Mutating an antibody Fv against a Bifidobacterium adolescentis DNA-binding protein

The starting design was an antibody Fv set against a largely helical site on a DNA-binding protein from Bifidobacterium adolescentis. All structures and binding changes here were computed, and none was observed experimentally.

Target: MNLKARLRTAIAKRNALTVDQMAQLLSCPKQVVLNLVELGRLTPLSTNPLVFSQEEAQRGKKEYDRRQEALTEIIRLGEGLE

Starting design: VH: QVQLQESGPGLVKPSETLSLTCTVSGGSIRIPGFQWGWIRQPPGKGLEWIGSIDYTGITNYNPSLKSRVTISVDTSKNQFSLKMNSMTAADTAVYYCARLFVAVYFDGGINTQVVIFYWGQGTLVTVSS VL: QSALTQPPSVSGAPGQRVAISCTGSSANIGFYNLYHWYQQLPRTAPKLLIYGNKTRRSGVPDRFSGSQSGTSASLVITGLQPEDEADYFCQSHDGSLGANVFGTGTKVTVL

Folding the sequences together gives this model.
């Protein structure tokens, strides 16, 4: 039980993404990653240094891409409004 | 189809107040999901967002201009207006009114994009003595 | 600064490809990295060309395309035509400022 939790944490820390790596994953500037952390849309594994687990990185990318697509579709629908 | 037309003075003296009106035709100004905006362009230069207003009167201003800008709406006339105080030569520009589409997505938070489908023709305002 | 940075000008012969970059500063990068592009023909108002990085407005020819990678958005014109000679502006919404931000503009010259 306690050993399993400690092992998962150690593995997560080894595979953590930096802010630069997270920005590359989202195809965005570093400042966007920092803004997402401030807004609570990304939850870092640690803050000094600021890093993200692989699991959080995958979840955050999926959310980010979904929100981009949703906003683009809303704009497309608005093109037809009078 | 929606059309927008700017009206107002082409010449303003330094330190005086610019007053422009945009008349909306072919559609109602009373429509949710849109904001009514002002954008300017100095001759030969780029575009600068000034601010916007929705039909209920809620405004959103460019922070760099906020202290001297007032945007208002008159839904009974299907118009919205710009006032800009303390004009200087640096404010010489073509002024555009526009209908801004505000795309909002709710998924654990508020996500906003602003896109401009309709622009007025623009009106040149020169600040000169 | 609060502007998106674009090259001042690009040029190409008819039939060629030109590309226009758009890069935000660290202080005013738009939320969700979505960029919109406007074409401004001489002595006319801007008109929307592309939104959401790559979606063309109805009626825009498919020789206009947009993309986003890393820290930049790009507008590409293939099969360049004389009527494409115009100014092009990118735009985003800066969530940290609560403001719309336009690019510095790019003049496309057709040789």
């Amino acid at each position: 039980m306690n050993l399993k939790a400690r092992l998962r944490t150690a593995i997560a820390k080894r595979n953590a993404l930096t802010v630069d790596q997270m920005a590359q994953l989202l195809s965005c500037p570093k400042q966007v990653v920092l803004n997402l952390v401030e807004l609570g849309r990304l939850t870092p594994l640690s803050t000094n240094p600021l890093v993200f687990s692989q699991e959080e990185a995958q979840r955050g990318k999926k959310e980010y891409d979904r929100r981009q697509e949703a906003l683009t579709e809303i704009i497309r629908l608005g093109e037809g409004l009078e | 189809q929606v059309q927008l037309q700017e009206s107002g003075p082409g010449l303003v003296k330094p330190s005086e107040t610019l007053s422009l009106t945009c008349t909306v035709s072919g559609g109602s100004i009373r429509i949710p999901g849109f904001q009514w905006g002002w954008i300017r362009q100095p001759p030969g230069k780029g575009l600068e967002w000034i601010g916007s207003i929705d039909y209920t009167g809620i405004t959103n201003y460019n922070p760099s201009l906020k202290s001297r800008v007032t945007i208002s709406v008159d839904t009974s006339k299907n118009q919205f207006s710009l006032k800009m105080n303390s004009m200087t030569a640096a404010d010489t520009a073509v002024y555009y009114c526009a209908r801004l589409f505000v795309a909002v997505y709710f998924d654990g938070g508020i996500n906003t994009q602003v896109v401009i489908f309709y622009w007025g023709q623009g009106t040149l305002v020169t600040v000169s003595s | 600064q609060s502007a998106l940075t674009q090259p001042p000008s690009v040029s190409g012969a008819p039939g060629q490809r030109v590309a226009i970059s758009c890069t935000g500063s660290s202080a005013n990068i738009g939320f969700y990295n979505l960029y919109h592009w406007y074409q401004q023909l001489p002595r006319t108002a801007p008109k929307l060309l592309i939104y959401g990085n790559k979606t063309r407005r109805s009626g825009v020819p498919d020789r206009f395309s947009g993309s986003q990678s890393g820290t930049s958005a790009s507008l590409v014109i293939t099969g360049l035509q004389p009527e494409d000679e115009a100014d092009y502006f990118c735009q985003s919404h800066d969530g940290s400022l609560g403001a719309n931000v336009f690019g510095t503009g790019t003049k496309v010259t057709v040789l």

Numbering runs sequentially along each chain. Binder residues are marked HC (heavy chain) or LC (light chain), and unmarked residues are the target's. CDR-H3 lay along the helix carrying Leu71, Ile74, Ile75 and Gly78, while CDR-L1 reached from Pro29 and Leu39 across to Tyr64 and Gln68. LC Tyr51 and LC Ser58 hydrogen-bonded to Glu79. Each variant was built on and compared with the best design so far, called the reference.

In simulations of the complex, HC Y105L + LC F31L was predicted to bind more favorably than the starting design. In CDR-H3, HC Leu105 kept the tyrosine's packing on Arg67 and Leu71 but let go of Ala70 and Ile74. In CDR-L1, LC Leu31 added Leu36 to the phenylalanine's contacts with Asn35 and Leu39. Branched aliphatic groups may fit these helical surfaces better than flat rings, though neither mutation was tested alone. This became the reference.

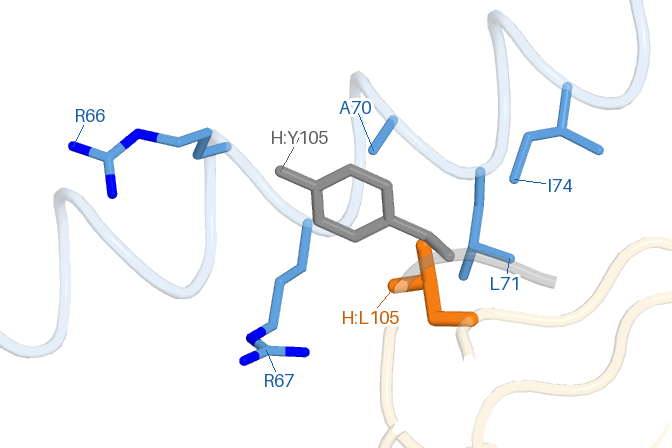
HC Y105L near Arg67, Ala70, Leu71 and Ile74, with the old side chain gray, the new one orange and target residues blue. In every panel, a dashed line is a polar contact in that particular model; some don't hold up in repeat predictions, and the text doesn't count them.

For HC F106Y + LC N28H, the predicted call was flat. Neither loop position held a steady target contact before or after, so the new polar groups apparently found no partner. The reference stayed.

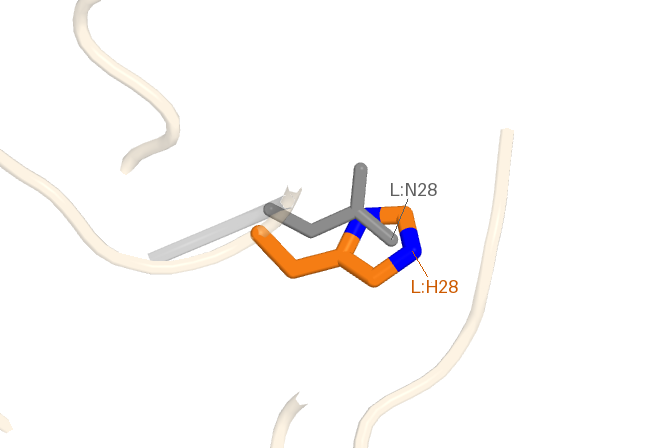
LC N28H, with no target residue near enough to draw.

As a result of HC G33H + HC G109V, predicted affinity increased. Neither glycine had made a lasting contact. Now HC His33 in CDR-H1 packed on Leu81, and HC Val109 in CDR-H3 on Leu39. Covering these leucines plausibly helped, as might stiffening the loops by replacing glycine. Both mutations were carried forward.

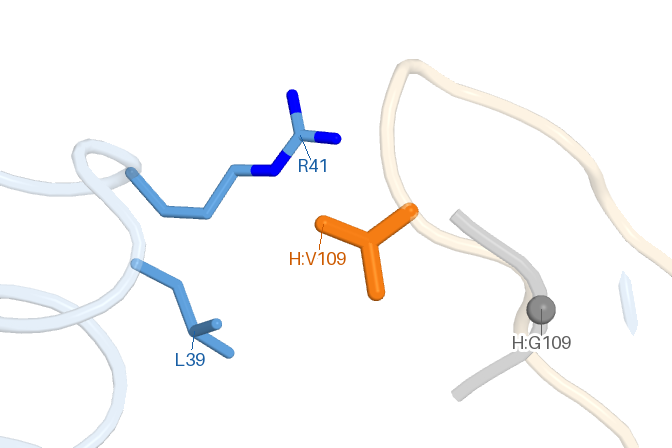
HC G109V beside Leu39 and Arg41, with the old binder laid onto the new pose.

The HC H33G + LC L31F variant was predicted to bind worse. Both mutations restored starting residues: HC Gly33 lost Leu81, and LC Phe31 rested on Asn35 and Leu39 where the leucine had reached Leu36. At least one of the two earlier substitutions therefore seemed useful, and both were retained.

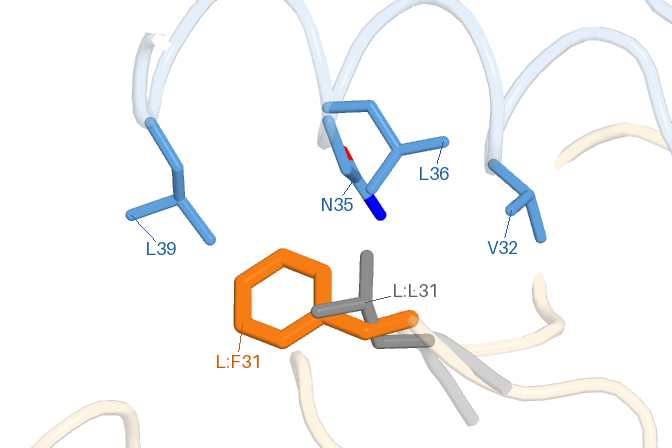
LC L31F among Val32, Asn35, Leu36 and Leu39.

The computed affinity of HC R30S + HC L100E seemed the same as the reference's. These positions, in CDR-H1 and CDR-H3, stayed clear of the target, which probably explained why the shift in charge mattered little. The pair was not kept.

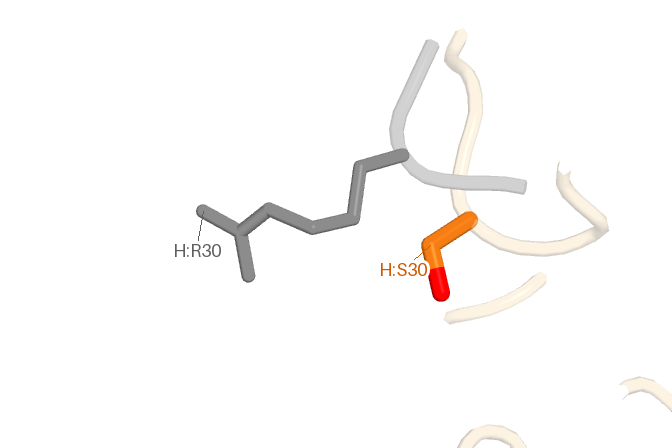
HC R30S, with no target residue within drawing range.

In simulations, LC N33Q + LC H93Y was predicted to bind more favorably than the reference. LC Asn33 had hydrogen-bonded to the Ser27 backbone, whereas the longer glutamine packed on Pro29. HC Leu105 also picked up Ile74. Position 93 in CDR-L3 made no steady contact with either side chain, so any contribution from it was presumably indirect. This variant became the reference.

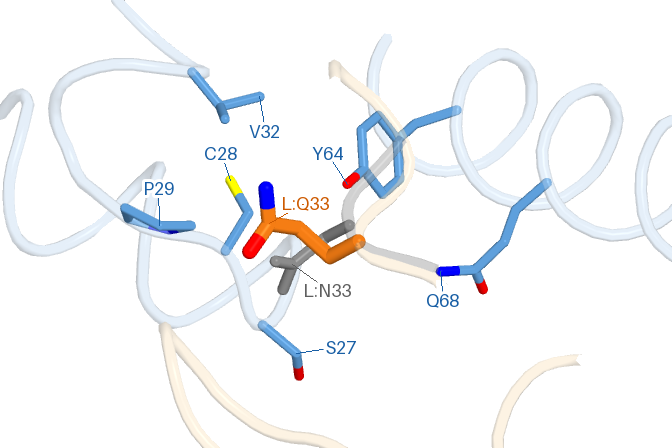
LC N33Q near Ser27, Cys28, Pro29 and Val32.

The predicted call for HC F101L + LC G52R was sharply down, and no reliable pose emerged. HC Phe101 had covered Ile74, Ile75, Gly78 and Leu81, while LC Gly52 had only grazed Thr72. Leucine may have underfilled the ring's site, or arginine may have crowded the helix. The reference was unchanged.

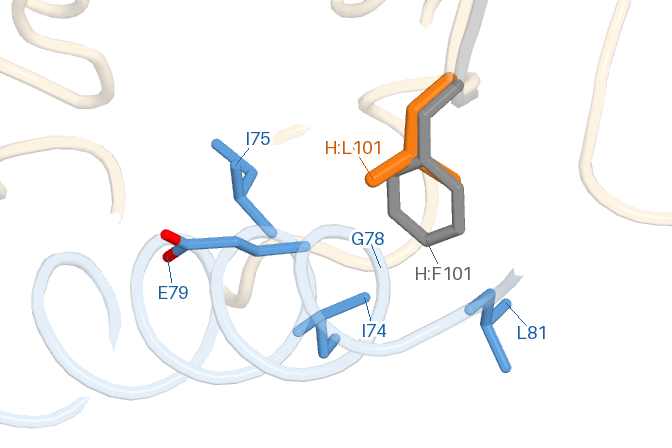
HC F101L near Ile74, Ile75, Gly78 and Leu81, with the variant laid onto the earlier pose.

With HC A103W + LC Y32K, predicted affinity decreased greatly, and the complex could not be placed with confidence. HC Ala103 had sat against Ile74 and Ile75, probably with little room for tryptophan. LC Tyr32 had packed on Tyr64, Arg67 and Gln68, and lysine would replace that ring with a positive charge near the arginine. Neither mutation was kept.

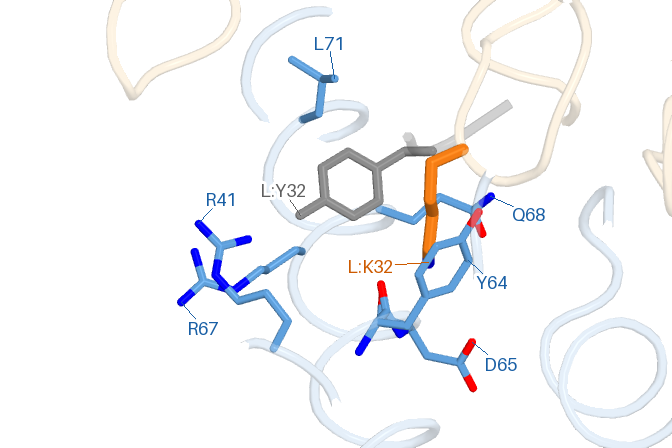
LC Y32K near Tyr64, Arg67 and Gln68, with the variant laid onto the earlier pose.

The HC F117W + LC G30T variant was predicted to bind about as well as the reference, which stood. HC Trp117 kept the phenylalanine's contacts with Ile75 and Glu79 but lost Gly78, and LC position 30 still only brushed Val32. Nearby, LC Gln33 traded Pro29 for a backbone hydrogen bond to Gln68, and LC Leu31 left Leu39. Gains and losses may have cancelled.

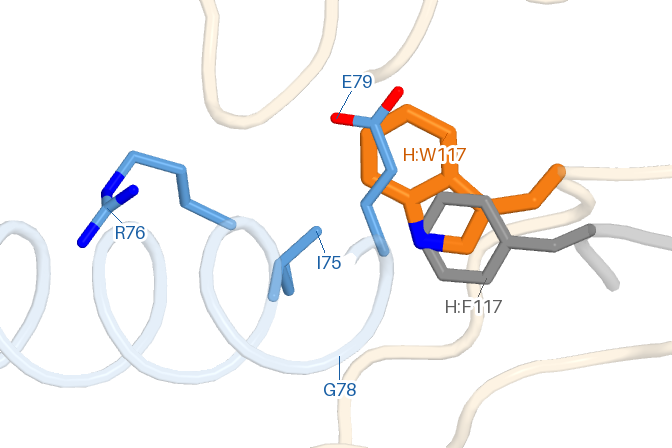
HC F117W beside Ile75, Arg76, Gly78 and Glu79.

The computed affinity of HC I31S + LC Q33N appeared lower, and the pair was dropped. HC position 31 had no steady contact in either form. LC Asn33 gave up Pro29 and made a backbone hydrogen bond to Gln68, while HC Leu105 lost Ile74. The shorter amide was the more obvious suspect, although the isoleucine could have supported its own loop.

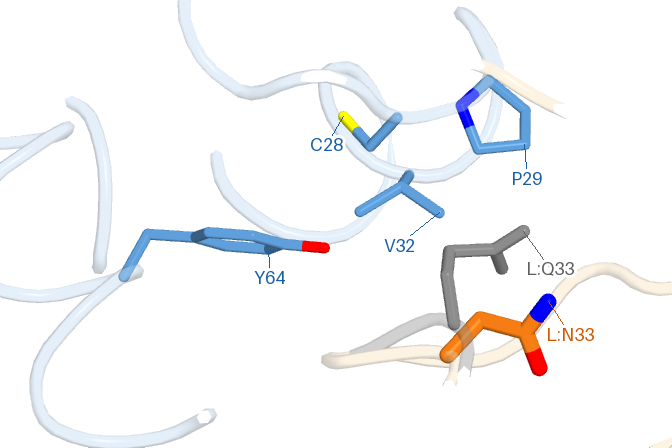
LC Q33N near Cys28, Pro29, Val32 and Tyr64.

In simulations, HC F117Y + LC Y32R was predicted to bind far less favorably, without a dependable pose. The first mutation added a hydroxyl to a ring that had packed on Ile75, Gly78 and Glu79. The second again put a cation in place of the ring beside Arg67. Either could have been responsible, and both were discarded.

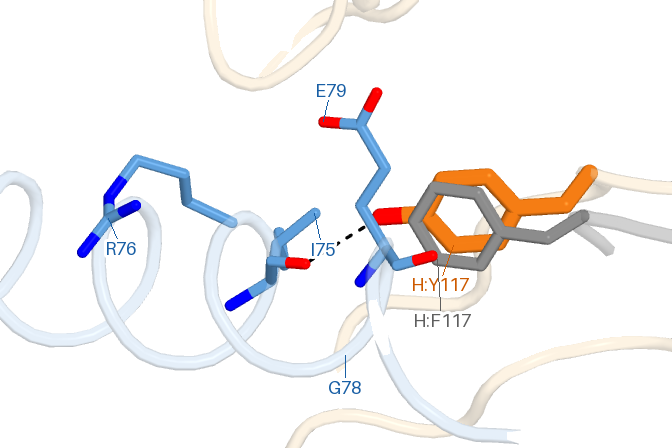
HC F117Y beside Ile75, Gly78 and Glu79.

For HC N111D + HC Y118L, the predicted call was flat. HC Asn111 had scarcely reached Leu71, but the aspartate packed on it and formed salt bridges with Arg41 and Arg67. HC position 118 remained marginal, near Glu82. Meanwhile HC Phe34 lost Leu81 and HC Leu105 lost Ile74. Those losses, or the cost of stripping water from charges, may have offset the new pairing. The reference stayed.

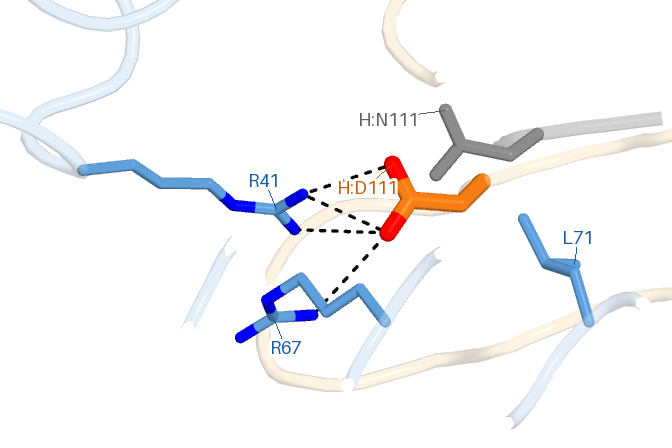
HC N111D with Arg41, Arg67 and Leu71.

Following HC F101Y + LC G52P, predicted affinity decreased steeply, and no trustworthy pose was found. The hydroxyl would have entered the nonpolar site around Ile74, Ile75 and Leu81, while proline could have distorted CDR-L2 beside Thr72. The same two positions had been mutated together before, so their effects remained entangled. The pair was set aside.

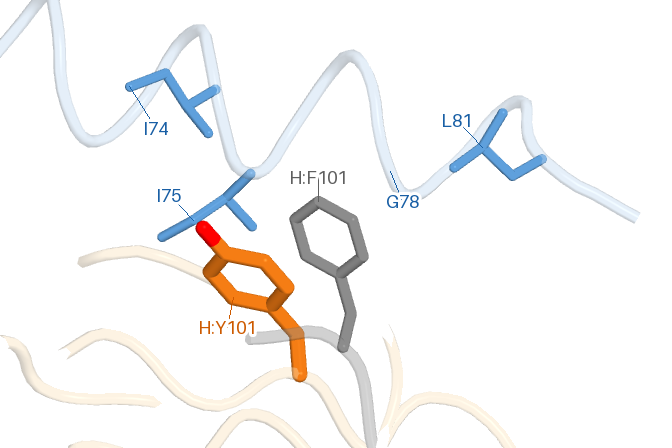
HC F101Y near Ile74, Ile75, Gly78 and Leu81, with the variant laid onto the earlier pose.

The HC L105M + HC Q113M variant was predicted to bind much worse and was not kept. HC Met105 held Leu71 and Ile74 but lost Arg67, and HC Met113 packed on Leu71 and Ile75 just as the glutamine had. HC Ala103 slipped off Ile74, and HC Phe117 off Gly78. Flexible methionines may have loosened CDR-H3, but the contacts did not fully explain so large a drop.

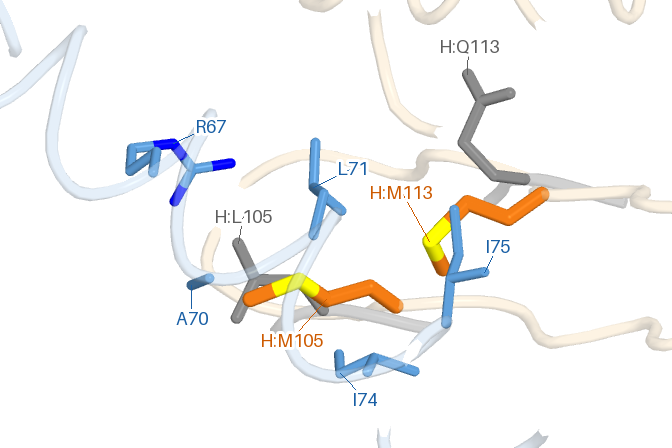
HC L105M + HC Q113M along Arg67, Leu71, Ile74 and Ile75.

The computed affinity of HC A103Q + HC D107E looked far lower, and the reference stood. HC Gln103 packed on Leu71 and Ile74 in place of Ile74 and Ile75. HC Glu107 preserved the salt bridges that the aspartate by now made with Arg41 and Arg67, but no longer packed on Arg67. HC Leu105 lost Arg67 and Ile74, suggesting that one or both longer side chains displaced the loop.

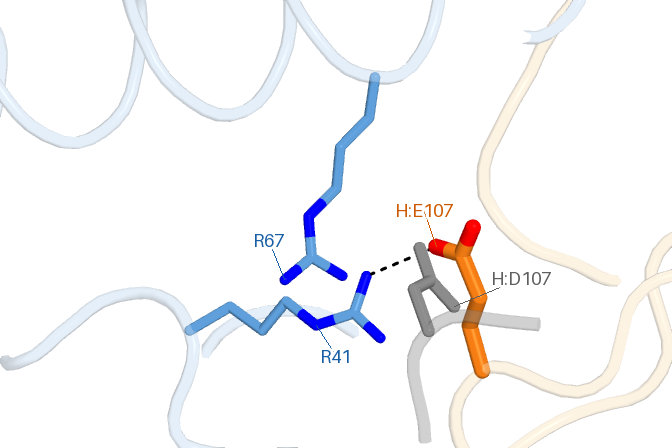
HC D107E with Arg41 and Arg67.

In simulations, HC Y118V + LC S58D was predicted to bind about as favorably as the reference and was not adopted. HC Val118 lost the tyrosine's faint contact with Leu81 and Glu82. In CDR-L2, LC Asp58 replaced hydrogen bonds to Glu79 with a nearby like charge. The contacts did not explain why this cost so little, though solvent may have screened the repulsion.

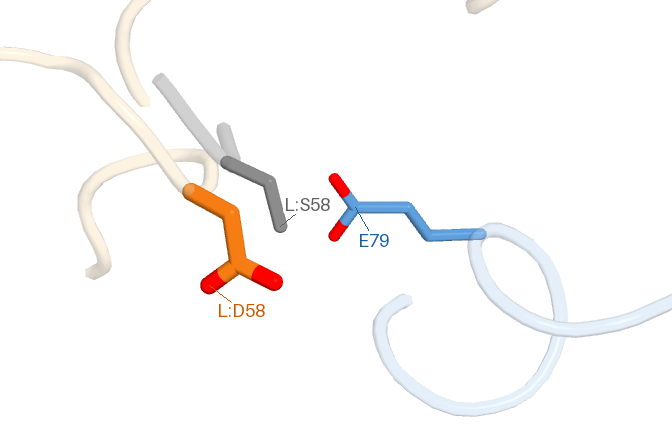
LC S58D beside Glu79.

The predicted call for HC F101L + HC F117Y was far down. HC Leu101 abandoned Ile74, Ile75, Gly78 and Leu81 for Leu77. HC Tyr117 left Ile75 and Glu79, packed on Leu81, and hydrogen-bonded to Glu82 and the Gly78 backbone. The new polar contacts apparently could not replace the packing around Ile75, and both phenylalanines were retained.

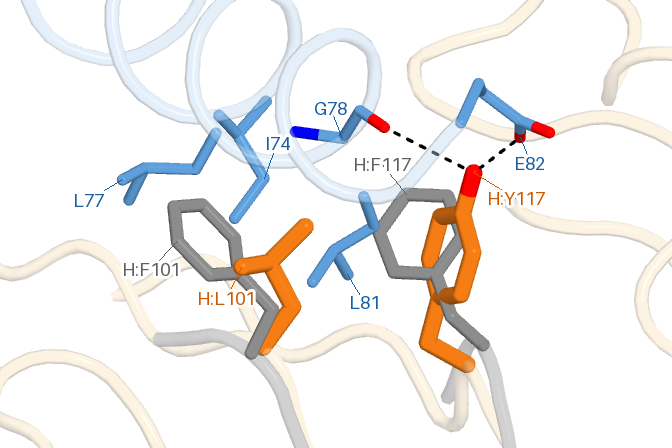
HC F101L + HC F117Y near Ile74, Leu77, Gly78, Leu81 and Glu82, with the old binder laid onto the new pose.

As a result of LC Q33N + LC R57P, predicted affinity decreased. LC Asn33 kept Pro29 this time, and LC position 57 stayed on the fringe of Glu79, but LC Ser58 lost its side-chain hydrogen bond to that glutamate. Proline may have reshaped CDR-L2. Both reversions to LC Asn33 had now fared worse, hinting at a preference for glutamine that Pro29 contact alone could not explain. The pair was dropped.

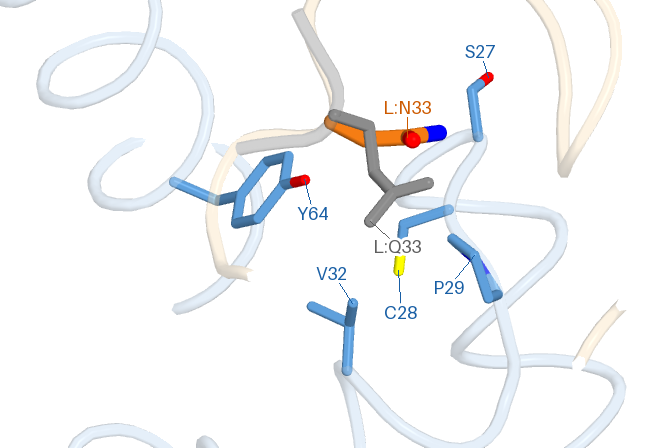
LC Q33N near Ser27, Cys28, Pro29 and Val32.

The best design overall carried HC G33H + Y105L + G109V and LC F31L + N33Q + H93Y. It was predicted to bind far better than the start, with a confidently modelled interface.

Final design: VH: QVQLQESGPGLVKPSETLSLTCTVSGGSIRIPHFQWGWIRQPPGKGLEWIGSIDYTGITNYNPSLKSRVTISVDTSKNQFSLKMNSMTAADTAVYYCARLFVAVLFDGVINTQVVIFYWGQGTLVTVSS VL: QSALTQPPSVSGAPGQRVAISCTGSSANIGLYQLYHWYQQLPRTAPKLLIYGNKTRRSGVPDRFSGSQSGTSASLVITGLQPEDEADYFCQSYDGSLGANVFGTGTKVTVL

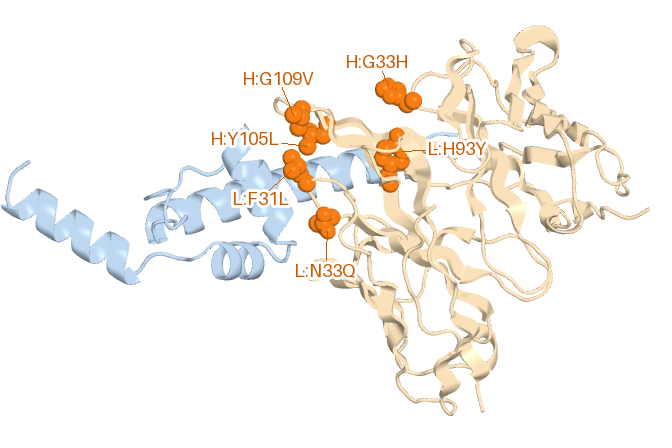
The whole final complex, with the target pale blue, the binder pale orange and side chains that differ from the start as orange spheres.

The predictions favored close nonpolar packing along Leu71, Ile74, Ile75, Gly78 and Leu81, supplied by phenylalanine at HC 101, phenylalanine or tryptophan at HC 117, a small residue at HC 103 and leucine at HC 105. They also favored aliphatic groups at LC 31 and HC 109 over Leu36 and Leu39, tyrosine at LC 32 against Tyr64, Arg67 and Gln68, and glutamine at LC 33 near Pro29. Aspartate at HC 107 paired with Arg41 and Arg67, but a further acid nearby brought no net predicted gain.

Since every mutation came with a partner, the cautions remain inferences. The predictions argued against bulk at HC 103, methionines at HC 105 and 113, hydroxyls on the HC 101 and 117 rings, cations at LC 32, and replacing LC Gly52. Above all, they favored keeping CDR-H3 seated on the hydrophobic face of the helix, even over gaining hydrogen bonds.